Interviewer: The surface in question is a patch of helices and one short loop, rich in acidic side chains, with a few greasy ones between them. It belongs to a RecX family transcriptional regulator from Oenococcus oeni, and the binder covering it is a nanobody. Here are the two chains, each numbered sequentially from its first residue.

Target: RLKDEKYLDDKIYAENFVRTQANLQAAGPLVISQKLKLVGIPNTDIEAALAVYETNDQMENALSLAEKYQKHYSKNSIIKQKQKINQALYTKGYDSDLIKATIDKLVFEEDNKQQLE

Starting nanobody: QVQLQESGGGLVMTGGSLRLSCAVSGRTSSISVMAWFRQAPGKEREFVSGMKWRRGFTYSADSVKDRFTISRDKTKNTVYLQMNSLKPEDTAVYYCAAQERYTVGSYYNPEYYDYWGQGTQVTVSS

Here is the predicted structure of the unmutated complex.
């Protein structure tokens, strides 16, 4: 019975932690998972909690971060900007496929110059 | 304040199609998510489909994802629900709803929605 109560508390804690990290820090699921492991949350509860953080929400957060990084590296070449953004998103805990999709959605000045005035 | 007004409901035969509209007015720049919910008699209000307003990412309940499509016209501040291959179990009052501040994983939960329309009845007959 005490084990069941702790198990339920871990599940609730993990879900709230995911929402807080995603909403306030735009953290990716890999970093969130790592932090939950460090405080002793069982892997099954971590997986269940991360299910609320669906790909579309991860992409929205990653794009918001990437736009800020893009501004930060705006004096670099586009190739260098993409490399820096890739590394920054990796450090925030996003996986390589999501990072690639995020960078593919960004608008760079060369891409904008292809549009008519 | 944000105001939502649904239209486009009605009676349709099984297999038919309808397009619902939700006109959005007021402080529309504060909206983060728009969604459609439905409520059949004697049942709880359930999520149908939703859209992140800024970038257009969409969510749909599994029961409708192959048949219903949410879309928008940002110039008209209008959200649409295209409903195809309608079934009698789709009969319900359909509501448009909006969140100002999105919480990750909250798109399906009506308790997180700040604004609601009055609803429009959809009836699918055999």
């Amino acid at each position: 019975r005490l084990k069941d109560e702790k198990y339920l508390d871990d599940k609730i804690y993990a879900e709230n932690f995911v929402r807080t990290q995603a909403n306030l820090q735009a953290a990716g699921p890999l970093v969130i998972s790592q932090k939950l492991k460090l405080v002793g949350i069982p892997n099954t509860d971590i997986e269940a909690a991360l299910a609320v953080y669906e790909t579309n929400d991860q992409m929205e957060n990653a794009l918001s971060l990437a736009e800020k990084y893009q501004k930060h590296y705006s004096k670099n070449s586009i190739i260098k900007q993409k490399q820096k953004i890739n590394q920054a998103l990796y450090t925030k805990g996003y996986d390589s496929d999501l990072i690639k999709a995020t960078i593919d959605k960004l608008v760079f000045e060369e891409d904008n110059k292809q549009q008519l005035e | 304040q944000v105001q939502l007004q649904e239209s486009g409901g009605g009676l349709v035969m099984t297999g038919g199609s309808l397009r619902l509209s939700c006109a959005v007015s007021g402080r529309t720049s504060s909206i983060s998510v728009m969604a459609w919910f439905r409520q059949a008699p004697g049942k709880e209000r359930e999520f149908v489909s939703g859209m992140k307003w800024r970038r257009g990412f969409t969510y749909s309940a599994d029961s409708v994802k192959d048949r219903f499509t949410i879309s928008r016209d940002k110039t008209k501040n209008t959200v649409y629900l295209q409903m195809n291959s309608l079934k009698p179990e789709d009969t319900a009052v359909y509501y448009c709803a909006a969140q100002e501040r999105y919480t990750v994983g909250s798109y399906y939960n009506p308790e997180y929605y700040d604004y609601w329309g009055q609803g429009t009845q959809v009836t699918v007959s055999s």

What holds them together at the outset?

Designer: Two of the nanobody's loops. In CDR2, Lys52, Arg54 and Arg55 form salt bridges with the target's Asp57, Glu60 and Glu67, while Phe57 lies against Asn56, Met59, Glu60 and Leu63. In CDR3, Val104 sits among the target's Ala22, Tyr53 and Asp57, and Tyr102 and Tyr107 hydrogen-bond to Asp57 and Glu54. Every structure and every binding result we discuss is computed; none has been measured.

Interviewer: True or false: the Arg55→His variant binds the target less tightly than the starting design does.

Designer: False; it is predicted to bind more tightly, so His55 is carried forward. Arg55 made salt bridges with the target's Glu60 and Glu67. His55 hydrogen-bonds to both and still touches Leu63. Perhaps a smaller side chain relieves crowding among the positive charges of CDR2.

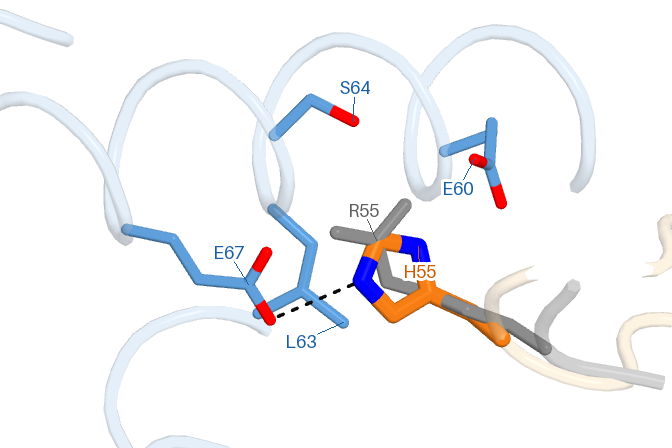
Arg55→His, with the old side chain in gray, the new one in orange and the target's Glu60, Leu63, Ser64 and Glu67 in blue. Only one of the repeated predictions is pictured each time, with dashes for its possible hydrogen bonds; the text counts only contacts that most of the models share.

Interviewer: If we make Arg54→Lys + Thr103→Ile on the best design so far, do we lose affinity?

Designer: No, predicted affinity is about the same, so neither mutation is kept. Lys54, in CDR2, preserves the salt bridge with the target's Glu67, as its matching charge would suggest. In CDR3, Thr103 rested on Arg19; Ile103 only grazes Arg19 and Asn23.

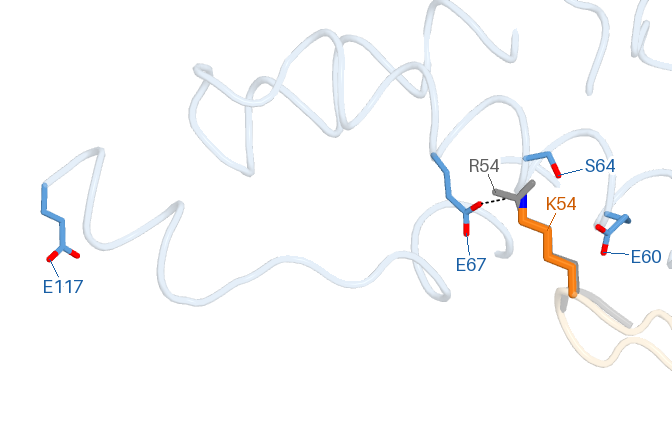
Arg54→Lys beside the target's Glu60, Ser64, Glu67 and Glu117.

Interviewer: Is the Arg54→Lys + Thr103→Ile + Val104→Ile + Tyr107→Ile variant worth synthesizing if my goal is tighter binding?

Designer: Probably not; predicted binding is about unchanged, and the best design so far stands. Ile104 fills the same pocket as Val104, between the target's Ala22, Val52 and Tyr53, and also reaches Asp57. Ile107 loses Tyr107's contact with Glu54, having no polar group to offer, but the neighboring Tyr108 takes that contact over. Gains and losses may cancel here.

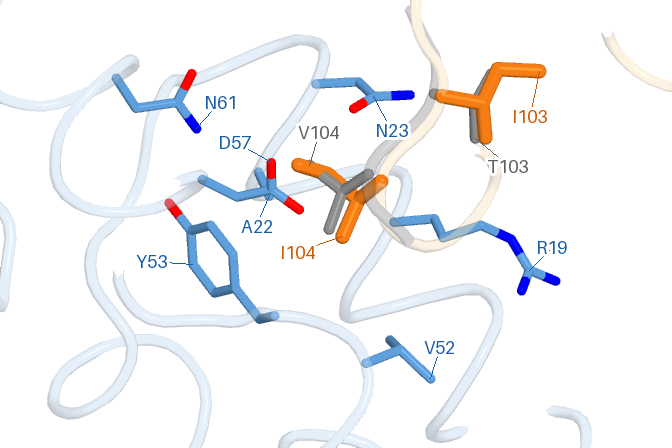
Val104→Ile and Thr103→Ile near the target's Arg19, Ala22, Asn23, Val52, Tyr53, Asp57 and Asn61.

Interviewer: Does Arg54→His reduce the binder's affinity for the target?

Designer: No, predicted affinity seems about steady, and Arg54 stays. The salt bridge with the target's Glu67 disappears, and His54 makes only slight contact with Glu60 and Glu67. As this is a single mutation, it suggests that bridge contributes little.

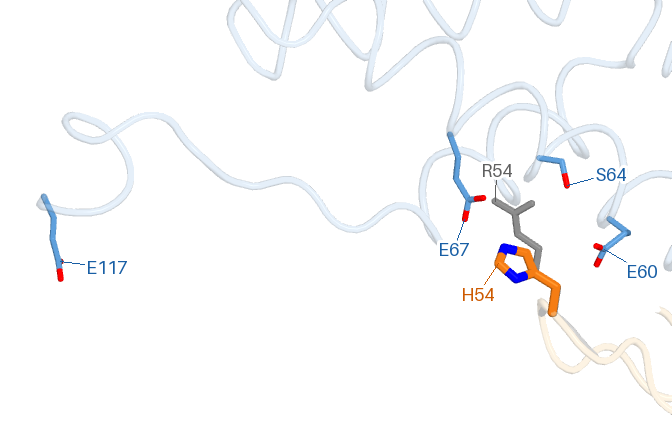
Arg54→His beside the target's Glu60, Ser64, Glu67 and Glu117.

Interviewer: True or false: the Tyr59→Thr + Tyr102→Lys + Gly105→Leu + Tyr107→Arg variant binds less tightly than the best design so far.

Designer: True; it is predicted to bind far less tightly, and it is set aside. Tyr59 and Tyr102 both hydrogen-bonded to the target's Asp57; Thr59 and Lys102 do not. Gly105 also loses its backbone hydrogen bond there. Arg107 gains salt bridges with Glu54 and Asp57, which apparently don't compensate. The four mutations can't be separated.

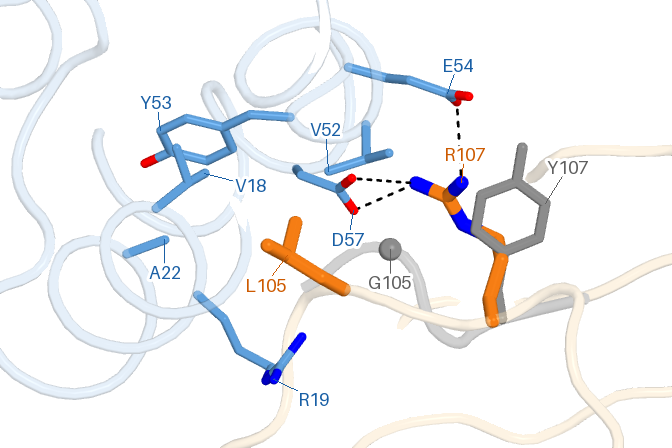
Gly105→Leu and Tyr107→Arg near the target's Val18, Arg19, Ala22, Val52, Tyr53, Glu54 and Asp57.

Interviewer: If we make Thr103→Ser + Val104→Ile on the best design so far, do we lose affinity?

Designer: No, we are predicted to gain it, and both mutations are carried forward. Ser103 hydrogen-bonds to the target's Asn23, where Thr103 had rested on Arg19. Ile104 touches Arg19 and Asp57 as well as the Ala22, Val52 and Tyr53 that Val104 already met. The larger greasy side chain may fill the pocket better, but the pair was changed together.

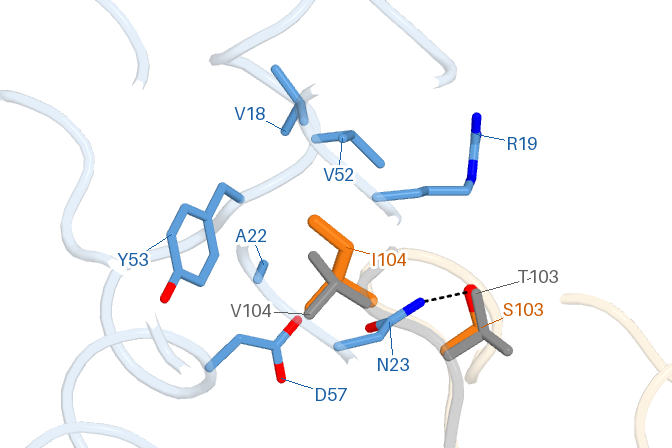
Val104→Ile and Thr103→Ser near the target's Val18, Arg19, Ala22, Asn23, Val52, Tyr53 and Asp57.

Interviewer: Is the Tyr59→Phe + Ser103→Trp + Ile104→Tyr + Tyr108→Gly variant worth synthesizing if I want tighter binding?

Designer: No, it is predicted to bind far worse, so Ser103 and Ile104 remain. Phe59 lacks the hydroxyl that Tyr59 used to bond to the target's Asp57, and Trp103 trades the Asn23 bond for contact with Arg19. Yet Tyr104 touches more of the target than Ile104 did, so the contacts alone don't explain so large a drop.

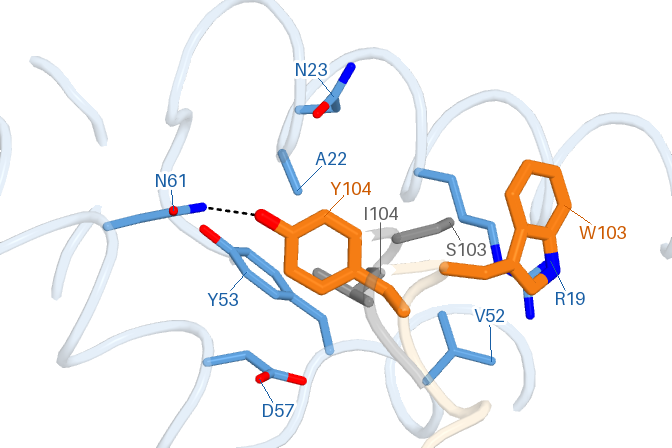
Ile104→Tyr and Ser103→Trp near the target's Arg19, Ala22, Asn23, Val52, Tyr53, Asp57 and Asn61.

Interviewer: Does Arg54→Lys, now by itself, reduce the binder's affinity?

Designer: No, predicted affinity again seems about steady, and the best design so far is unchanged. Lys54 makes the same salt bridge with the target's Glu67, consistent with one positive charge replacing another.

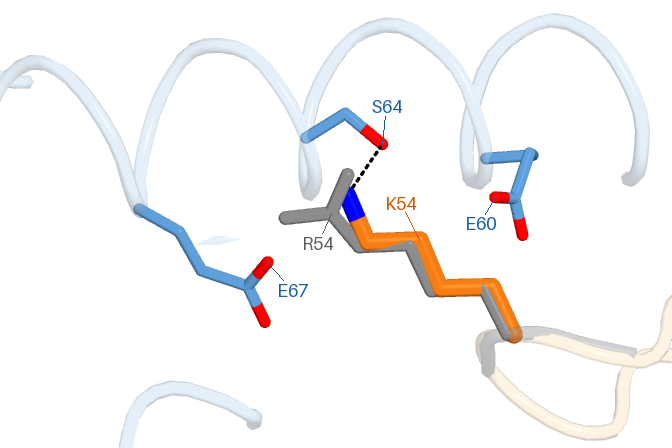
Arg54→Lys beside the target's Glu60, Ser64 and Glu67.

Interviewer: True or false: the Lys52→Leu + Arg54→Lys + Gln99→Ile + Glu111→Gly variant binds less tightly than the best design so far.

Designer: False; it is predicted to bind more tightly, and all four mutations are carried forward. The contacts don't say why. Leu52 gives up a salt bridge with the target's Asp57 and keeps only its contact with Glu60. Lys54 now hydrogen-bonds to Ser64 instead of pairing with Glu67. Positions 99 and 111, both in CDR3, have no steady contact with the target before or after.

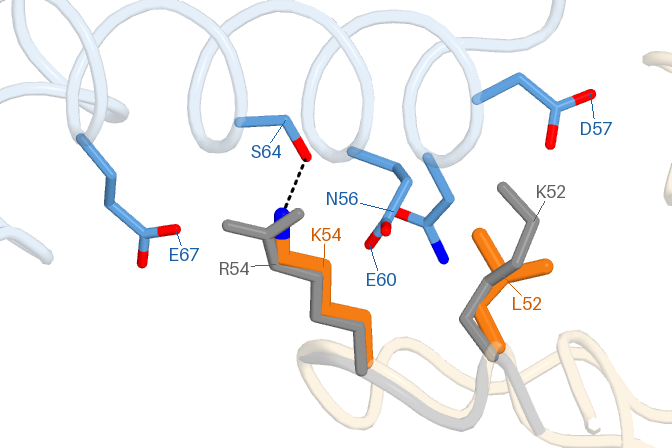
Arg54→Lys and Lys52→Leu near the target's Asn56, Asp57, Glu60, Ser64 and Glu67.

Interviewer: If we make Leu52→Lys + His55→Arg, do we lose affinity?

Designer: Yes, predicted affinity falls a great deal, so Leu52 and His55 stay. Salt bridges with the target's Asp57, Glu60 and Glu67 return, but Lys54 loses its bond to Ser64, and Tyr59 and Gly105 lose bonds to Asp57. Positive charges crowded together at 52, 54 and 55 may repel one another.

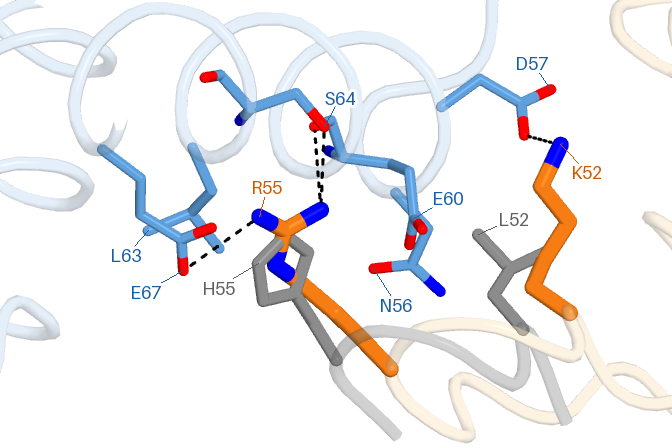
His55→Arg and Leu52→Lys near the target's Asn56, Asp57, Glu60, Leu63, Ser64 and Glu67.

Interviewer: Is the Tyr102→Arg + Ile104→Arg variant worth synthesizing for tighter binding?

Designer: No, it is predicted to bind far worse, and it is dropped. The model can't place this binder reliably, so there are no new contacts to trust. Tyr102 had bonded to the target's Asp57, and Ile104 had filled the greasy pocket. A likely problem is putting positive charge there, close to Arg19.

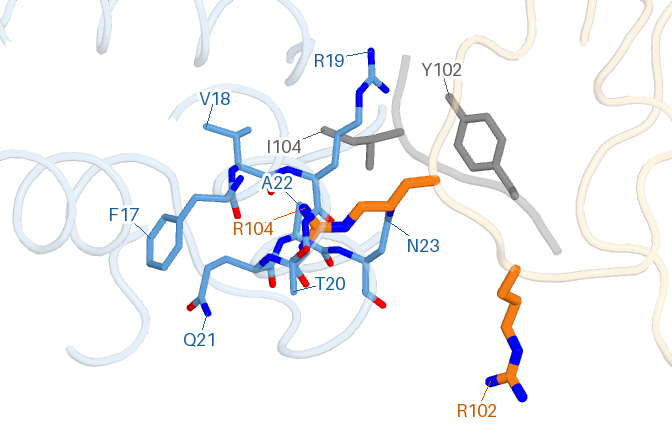
Ile104→Arg and Tyr102→Arg, laid onto the earlier design's pose, near the target's Phe17, Val18, Arg19, Thr20, Gln21, Ala22 and Asn23.

Interviewer: Does Tyr59→Phe + Ser103→Ala + Ile104→Val + Tyr107→Phe reduce the binder's affinity?

Designer: Yes, predicted affinity seems to decrease, and none of the four is kept. Phe59, Ala103 and Phe107 each lack the hydroxyl that bonded to the target's Asp57, Asn23 and Glu54 respectively. Val104 keeps its backbone bonds but no longer touches Val52. Losing several polar contacts at once plausibly costs binding.

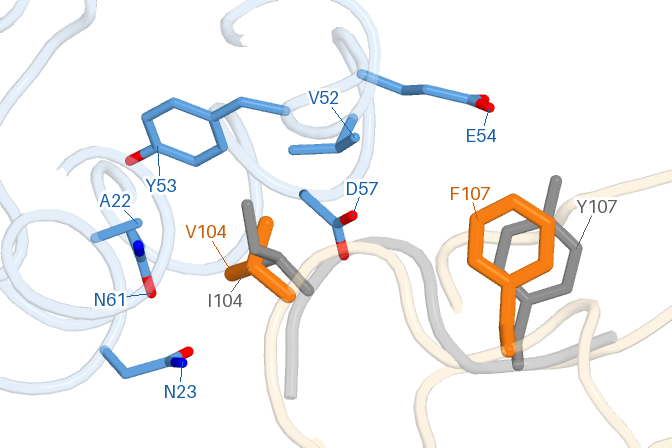
Ile104→Val and Tyr107→Phe near the target's Ala22, Asn23, Val52, Tyr53, Glu54, Asp57 and Asn61.

Interviewer: True or false: the Tyr107→Trp variant binds less tightly than the best design so far.

Designer: True; it is predicted to bind far less tightly, so Tyr107 stays. Trp107 leaves the target's Glu54 for Asn56, and the whole pose shifts: His55 loses Glu60, and Lys54 loses its bond to Ser64. The bulkier side chain may simply not fit.

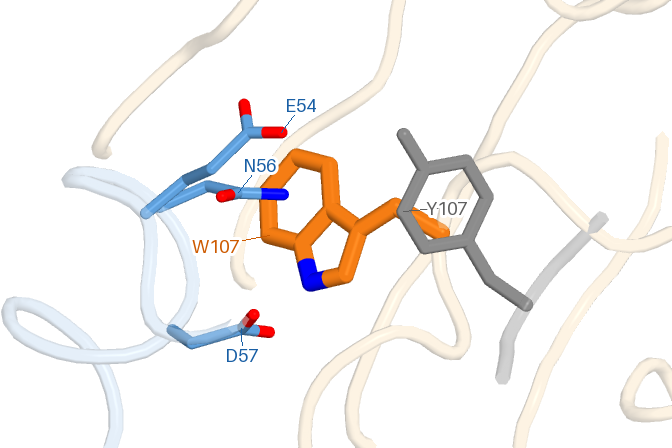
Tyr107→Trp near the target's Glu54, Asn56 and Asp57.

Interviewer: If we make Lys54→Met + Ile104→Leu, do we lose affinity?

Designer: Yes, predicted affinity falls, and both mutations are rejected. Met54 can't replace the hydrogen bond to the target's Ser64 and rests on Glu60 instead. Leu104 stays in the pocket but loses contact with Arg19's side chain and the backbone bond to Asn23. Ser103 and Gly105 lose their bonds too. Which mutation matters more is unclear.

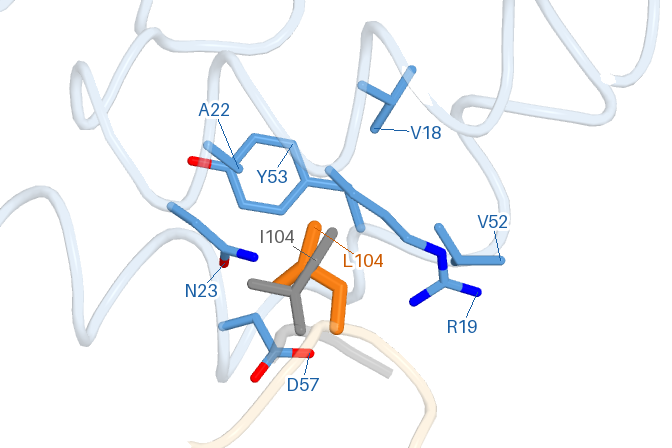
Ile104→Leu near the target's Val18, Arg19, Ala22, Asn23, Val52, Tyr53 and Asp57.

Interviewer: Is the Ile104→Arg + Tyr107→Ile variant worth synthesizing if my goal is tighter binding?

Designer: No, it is predicted to bind worse, and the best design so far stands. Arg104 reaches the target's Asn61 but loses contact with Val52, and a charged side chain probably suits this greasy pocket poorly. Ile107 drops Glu54, which Tyr108 picks up.

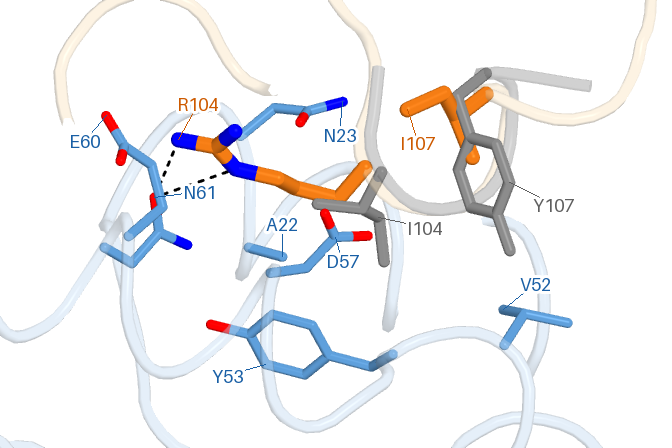
Ile104→Arg and Tyr107→Ile near the target's Ala22, Asn23, Val52, Tyr53, Asp57, Glu60 and Asn61.

Interviewer: Which design comes out on top?

Designer: The one with Lys52→Leu + Arg54→Lys + Arg55→His + Gln99→Ile + Thr103→Ser + Val104→Ile + Glu111→Gly. It is predicted to bind far better than the starting nanobody, and its modelled interface is confident.

Final nanobody: QVQLQESGGGLVMTGGSLRLSCAVSGRTSSISVMAWFRQAPGKEREFVSGMLWKHGFTYSADSVKDRFTISRDKTKNTVYLQMNSLKPEDTAVYYCAAIERYSIGSYYNPGYYDYWGQGTQVTVSS

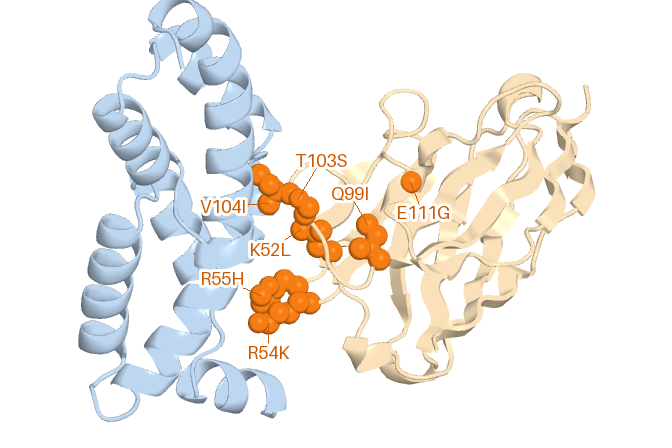
The whole final complex, with the target in pale blue, the binder in pale orange and the side chains that differ from the start as orange spheres.

Interviewer: So what does this target want from a binder?

Designer: The predictions favor these choices:

At 104, a mid-sized greasy side chain, best as isoleucine, for the pocket around the target's Ala22, Val52 and Tyr53. Valine, leucine, tyrosine and arginine all appear in weaker variants, though always alongside other mutations.

At 107, tyrosine facing Glu54. Tryptophan fails there on its own; isoleucine was tolerated once, in a mixed variant.

At 59 and 102, tyrosines that bond to Asp57. Every variant that changes them is predicted to be weaker, but never through one mutation alone.

At 103, a small polar serine for Asn23, again judged only in combinations.

At 55, histidine over arginine, between Glu60 and Glu67. Position 54 is forgiving: arginine, lysine and histidine come out about equal, while methionine appears only in a weaker pair. Leucine at 52 belongs to the best design, but its own share is unknown.

Phe57 touches much of the helical surface and was never varied, so keeping it is the cautious choice.

Above all, avoid answering the acidic patch with ever more positive charge. Extra salt bridges repeatedly fail to bring tighter predicted binding here.